# Changing a nanobody against a PilZ domain-containing protein

The target was a PilZ domain-containing protein from Hyphomicrobiales: MEPARTPVERRLSNRTRCSHLAEIKIGANVTIHAIVKDLSGGGAKIQLPRDAWMPRSFVLSIPDKLLYQQAICRWRRGDFAGLEFVADQP

The starting binder was this nanobody, numbered sequentially along its chain: DVQLVESGGGVVQPGGSLRLSCVASGYTSGFLFMGWYRQAPGKEREKVAHITGDGDTYYADSAKGRFTISRDESKNTVYLQMNSLRPEDTAAYYCRAIVRGSIRDYWGQGTLVTVSS

Nothing was measured at the bench, and every structure and effect on binding described here is a computed prediction.

## Round 1: Leu32Phe + Tyr58Arg + Ile98Met + Asp105Glu

In the starting design, the first reference, Leu32 grazed target Ile35 and Pro49. Tyr58 lay against target His20 and Asp64, Ile98 against Leu21 and His33, and Asp105 against His33.

Our calculations indicated that these changes disfavored complex formation. The variant had no reliable placement on the target, so no single change could be blamed.

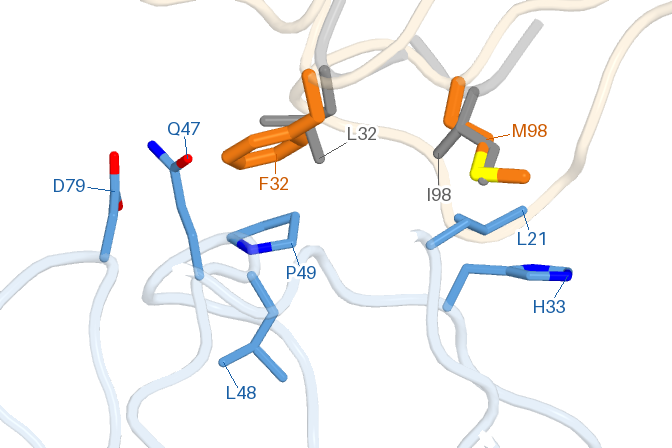
Leu32Phe and Ile98Met with target Leu21, His33 and Pro49, showing old side chains in gray, new ones in orange and target residues in blue. These views use one predicted model apiece and draw its polar contacts as dashes; the text counts only contacts that most of the models share.

## Round 2: Asp54Lys + Arg96Lys + Gly101Val

Binder Asp54 formed a salt bridge with target Lys37, Arg96 hydrogen-bonded to target His33, and Gly101 brushed target Pro49.

This binder was expected to bind less avidly than the reference. Its pose was uncertain, though placing a lysine opposite target Lys37 plausibly turned attraction into repulsion.

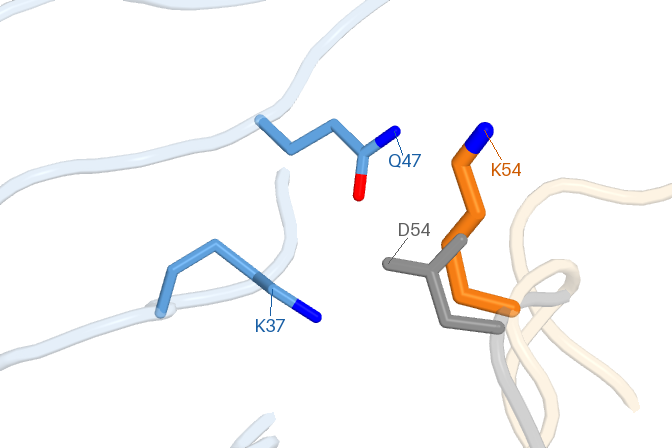
Asp54Lys with target Lys37 and Gln47.

## Round 3: Phe33Met + Asp54Glu + Asp56Leu + Ile98Asp

Binder Phe33 rested on target Leu21 and Ile35, and Ile98 on Leu21 and His33. Both aspartates paired with target Lys37, and Asp56 also touched Ser19.

Predicted affinity went down, and no dependable pose emerged. Removing a partner for target Lys37 and putting a charge beside the nonpolar Leu21 could each have contributed.

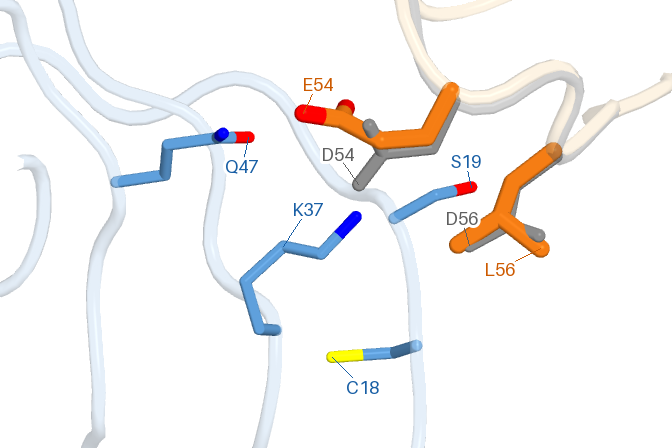
Asp56Leu and Asp54Glu, laid onto the reference pose, with target Ser19 and Lys37.

## Round 4: Thr52Phe

Binder Thr52 made only light contact with target Ser19, Ile35 and Lys37.

The calculations indicated that this change disfavored complex formation, and the binder's position was left unresolved. A lightly touching residue does not necessarily have room to grow, and the ring may have crowded its neighbors.

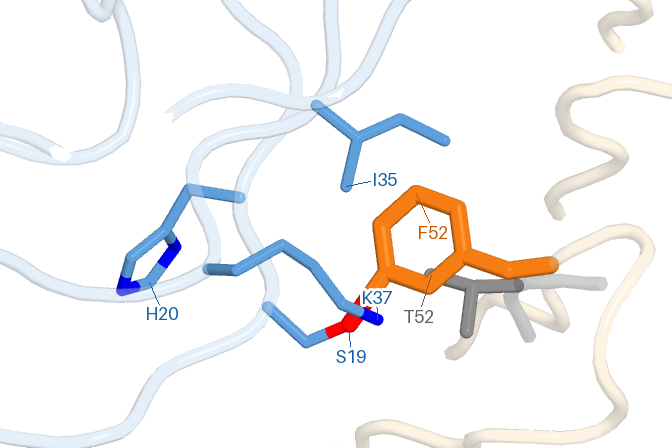
Thr52Phe with target Ser19, His20, Ile35 and Lys37.

## Round 5: Ile103Ser

Binder Ile103, in the CDR3 loop, made a backbone hydrogen bond to target His33.

The variant was expected to bind more avidly and became the reference. Ser103 only skimmed target Thr31 and His33, and binder Asp105 stopped packing on His33. These contacts did not explain the gain, though a polar residue may suit this spot better.

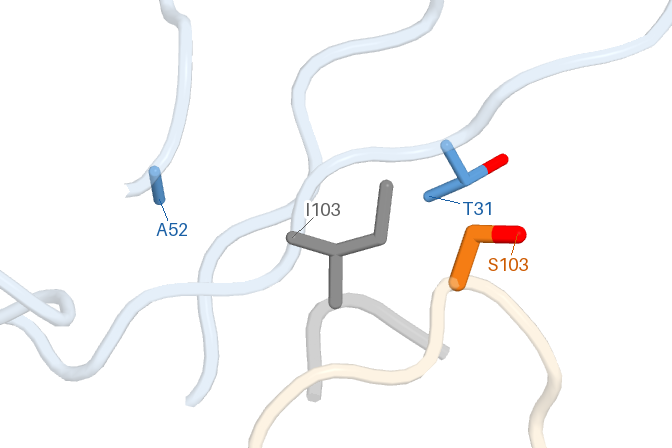
Ile103Ser with target Thr31 and Ala52.

## Round 6: Thr52Phe

In the new reference, binder Thr52 packed against target Ile35.

Predicted affinity fell sharply, with no trustworthy pose. As in round 4, the likeliest reading was that a compact side chain fitted here more easily than a ring.

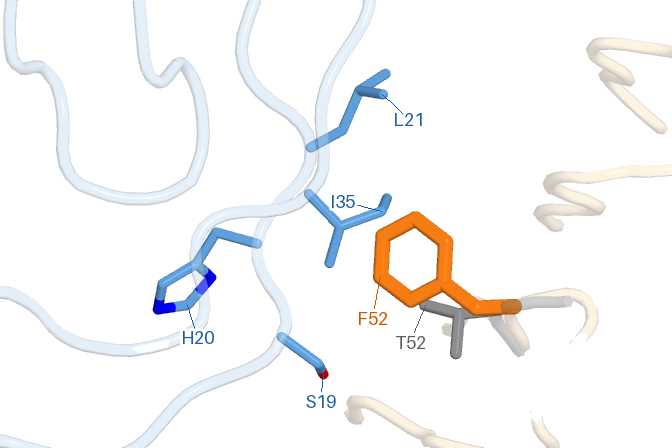
Thr52Phe, laid onto the reference pose, with target Ser19, His20, Leu21 and Ile35.

## Round 7: Leu32Phe + Tyr58Ser + Val99Phe + Gly101Tyr

Binder Leu32 now lay against target His33 and Ile35, and Tyr58 against His20 and Asp64. Val99 and Gly101 had no steady contact with the target.

Our calculations indicated that this set strongly favored complex formation, and it became the reference. Phe32 spread across target Ala34, Ile35, Gln47, Leu48 and Pro49, while Tyr101 made a backbone-to-backbone hydrogen bond with Pro49. Ser58 and Phe99 only grazed target Ser19 and Pro49, respectively, and binder Asp105 regained target His33.

A broad ring on a largely nonpolar patch is an appealing explanation, but the changes arrived together, and Leu32Phe had not been enough in round 1.

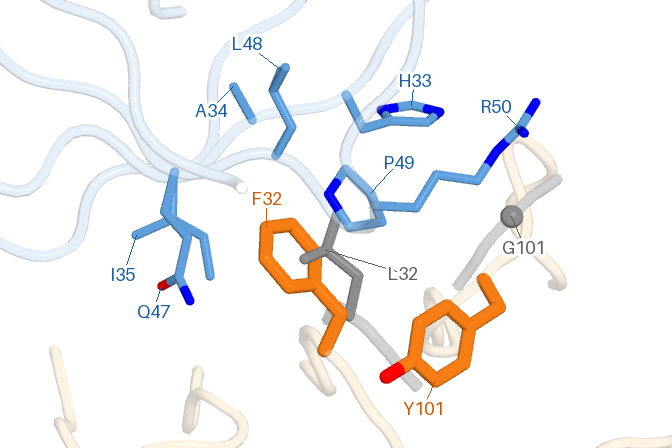
Leu32Phe and Gly101Tyr with target Ala34, Ile35, Gln47, Leu48 and Pro49.

## Round 8: His50Phe + Thr52Trp + Phe99Tyr

Binder His50 hydrogen-bonded to target Ser19, including its backbone. Thr52 rested on target Ile35, and Phe99 brushed Pro49.

This binder was expected to bind far less avidly than the reference and could not be placed with confidence. Phenylalanine cannot supply histidine's side-chain hydrogen bonds, and tryptophan probably added crowding.

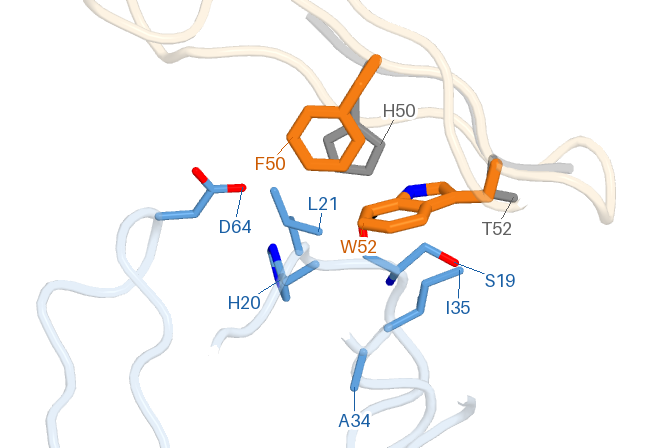
Thr52Trp and His50Phe with target Ser19, His20, Leu21 and Ile35.

## Round 9: Thr57Leu + Tyr101His + Ser103Asp

Binder Thr57 lightly touched target Ser19, Tyr101 held the backbone bond to Pro49, and Ser103 skimmed Thr31 and His33.

Predicted affinity went up, and this variant became the reference. Asp103 formed a salt bridge with target Arg50 and a backbone hydrogen bond to His33. His101 kept the bond to target Pro49, Leu57 had no steady contact, and binder His50 now also packed on target Ser19. The new charge pair was the most plausible contributor, although it was not tested alone.

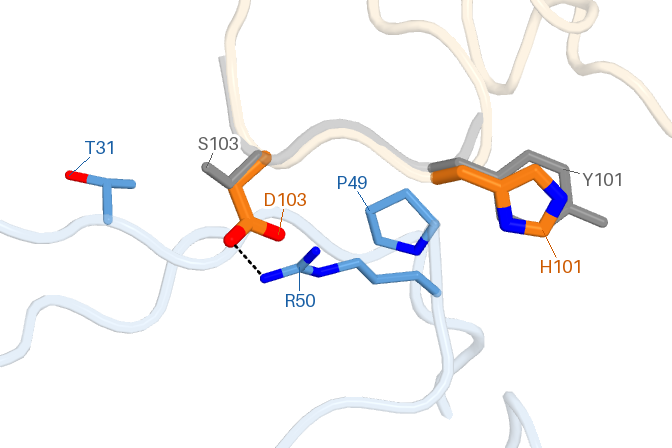
Ser103Asp and Tyr101His with target Thr31, Pro49 and Arg50.

## Round 10: Phe32Gln + Asp54Thr + Asp56Trp + Ser102Phe

Binder Phe32 covered the target patch around Ile35 and Pro49, both aspartates paired with target Lys37, and Ser102 grazed Pro49 and Arg50.

The calculations indicated that these changes strongly disfavored complex formation. No credible pose remained, perhaps because the ring and both partners for target Lys37 disappeared at once.

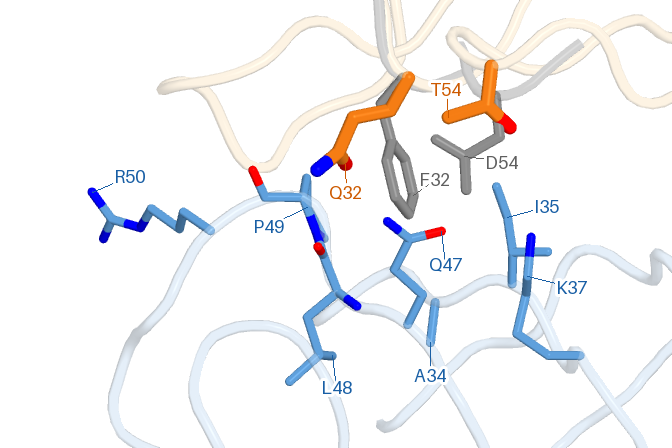
Phe32Gln and Asp54Thr, laid onto the reference pose, with target Ile35, Lys37, Gln47 and Pro49.

## Round 11: His101Tyr

Binder His101 was joined to target Pro49 by the backbone hydrogen bond.

The variant was expected to bind about as avidly as the reference, which was retained. Tyr101 kept the bond and added packing on target Arg50 to no clear benefit. A backbone interaction can survive a side-chain swap, and this result suggested that round 9 owed its gain to the other changes.

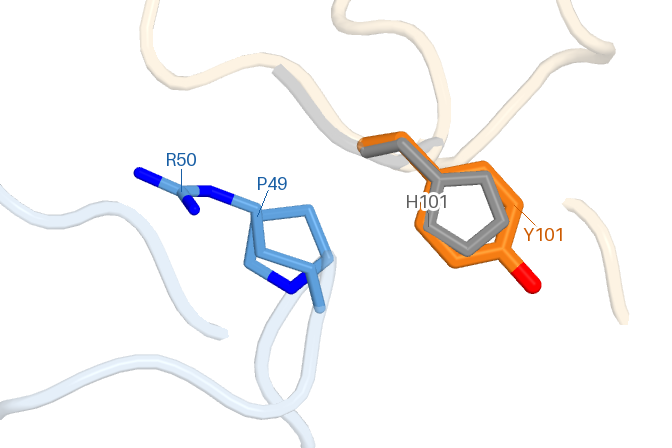
His101Tyr with target Pro49 and Arg50.

## Round 12: Ser29Gly + Phe32Asn + Ile98Gly + Ser102Arg

Binder Ser29 had no steady contact, and Ser102 lightly touched target Pro49 and Arg50. Phe32 covered its patch, while Ile98 lay on target Leu21 and His33.

Predicted affinity dropped steeply, and the pose was uncertain. Stripping away two hydrophobic side chains probably cost packing, and the glycines may have loosened the loops.

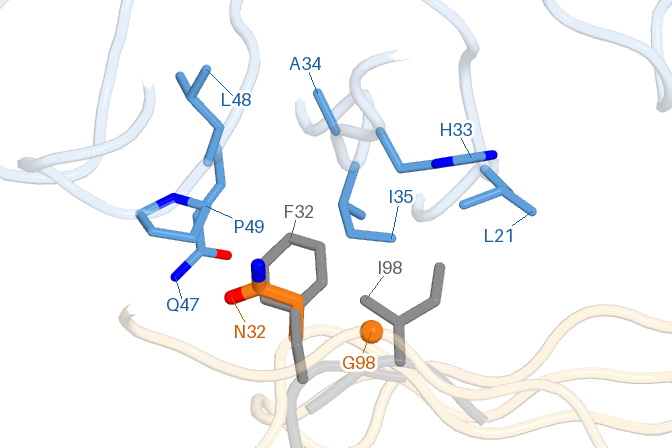
Phe32Asn and Ile98Gly with target Leu21, His33, Ile35 and Pro49.

## Round 13: Asp56Lys

Binder Asp56 shared target Lys37 with Asp54, each forming a salt bridge.

Our calculations indicated that this change strongly disfavored complex formation. Lys56 lost the bridge and lay against target Ser19. Binder Phe33 gained contact with target Ile35, but His50 lost its packing and a hydrogen bond to Ser19, and His101 lost its bond to Pro49. Reversing one charge beside target Lys37 apparently disturbed the interface well beyond that site.

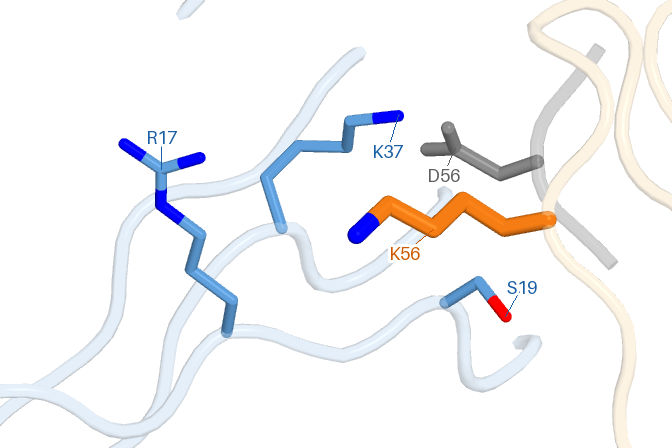
Asp56Lys with target Arg17, Ser19 and Lys37.

## Round 14: Phe32Asn + Thr52Phe + Arg100Ala + Ser102Arg

Binder Phe32 and Thr52 both touched target Ile35, Arg100 formed a salt bridge with target Asp79, and Ser102 grazed Pro49 and Arg50.

This binder was expected to bind less avidly than the reference. Asn32 offered a hydrogen bond to target Gln47 in place of broad packing, Ala100 lost the bridge, and Arg102 only brushed Pro49. Phe52 lay on target Ser19, His20 and Ile35, while binder His50 lost its hold on Ser19 and Asp56 bonded there instead. The ring may thus have displaced its neighbor, one of several possible costs.

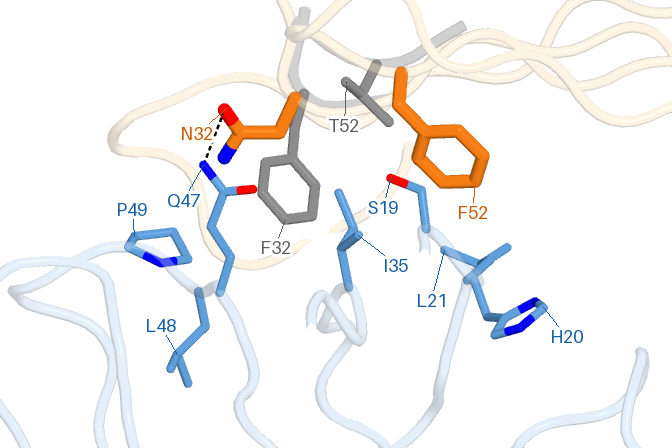
Phe32Asn and Thr52Phe with target Ser19, His20, Ile35 and Gln47.

## Round 15: Phe32Leu + Thr52Phe + Ser102Leu + Asp103Glu

Binder Phe32, Thr52 and Ser102 started from the same contacts as in round 14, and Asp103 engaged target His33 and Arg50.

Predicted affinity went down. Leu32 kept target Gln47, Leu48 and Pro49 but lost Ala34 and Ile35, and Leu102 only skimmed Pro49. Glu103 rested on target Ala52 without either of aspartate's bonds, suggesting that length mattered as well as charge. Phe52 sat as before, and binder His50 again gave up target Ser19, this time packing on Leu21, which supported the displacement idea.

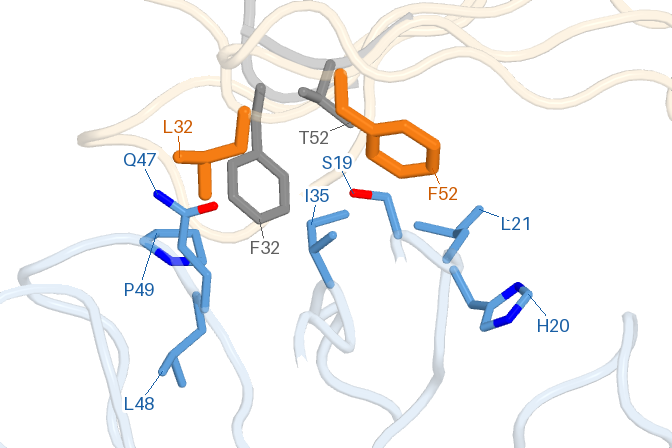
Phe32Leu and Thr52Phe with target Ser19, Ile35, Gln47, Leu48 and Pro49.

## Round 16: Phe32Tyr

Binder Phe32 packed on target Ala34, Ile35, Gln47, Leu48 and Pro49.

The calculations indicated that adding this hydroxyl strongly disfavored complex formation. Tyr32 hydrogen-bonded to target Asp79 but left Ala34 and Ile35. Binder Phe33 and Asp56 picked up packing, whereas His50 stopped packing on target Ser19, Thr52 left Ile35, and His101 lost its bond to Pro49. Accommodating the hydroxyl probably shifted the ring, costing more than the new bond returned.

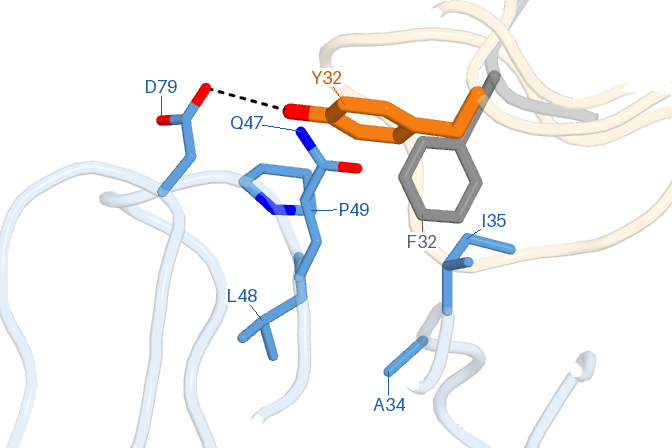
Phe32Tyr with target Ala34, Ile35, Pro49 and Asp79.

## Round 17: Phe33Leu + Thr52Trp + Ile98Thr + Asp105His

Binder Phe33 and Ile98 lay on target Leu21, Ile98 and Asp105 on His33, and Thr52 on Ile35.

The variant was expected to bind far less avidly than the reference and had no convincing pose. Thinner packing over target Leu21 and bulk at binder position 52 were both plausible causes.

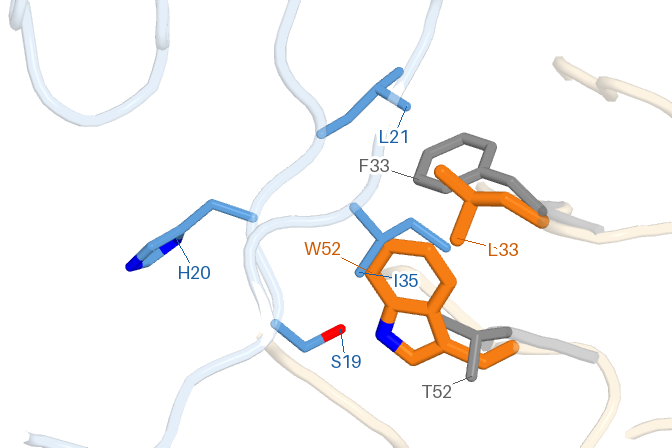
Thr52Trp and Phe33Leu, laid onto the reference pose, with target Ser19, Leu21 and Ile35.

## The resulting design

The best design was the round 9 reference, which had a confidently modeled interface and was predicted to bind far better than the start. It carried Leu32Phe + Thr57Leu + Tyr58Ser + Val99Phe + Gly101His + Ile103Asp.

Its sequence was: DVQLVESGGGVVQPGGSLRLSCVASGYTSGFFFMGWYRQAPGKEREKVAHITGDGDLSYADSAKGRFTISRDESKNTVYLQMNSLRPEDTAAYYCRAIFRHSDRDYWGQGTLVTVSS

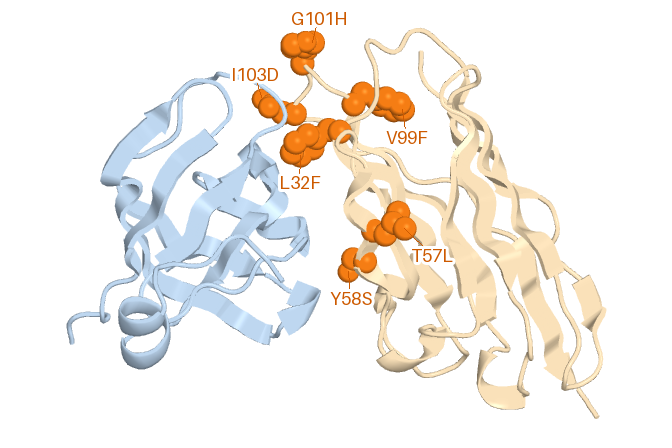
The whole final complex, with the target in pale blue, the binder in pale orange and side chains that differ from the start as orange spheres.

## What this target wants from a binder

The predictions favored a hydrophobic center, with binder Phe32 on the target patch spanning Ala34, Ile35 and Gln47 to Pro49, and Phe33 and Ile98 over target Leu21. Nearby, they favored a compact Thr52 on target Ile35 and a His50 able to hydrogen-bond to target Ser19.

Around this center they favored complementary charges: binder Asp54 and Asp56 for target Lys37, Asp103 for Arg50, and Arg100 for Asp79. Binder Lys47 and Arg96 also paired with target Asp64 and Glu23, and Asp105 rested on His33, though none was tested alone. At binder position 101, histidine and tyrosine both supported the backbone bond to target Pro49.

The clearest things to avoid, each predicted from a single change, were tyrosine at binder position 32, phenylalanine at 52 and lysine at 56. Smaller or polar replacements for Phe32, Phe33 and Ile98 also fared poorly, but only in combinations. Overall, the predictions favored keeping the existing fit intact over adding a contact that disturbed it.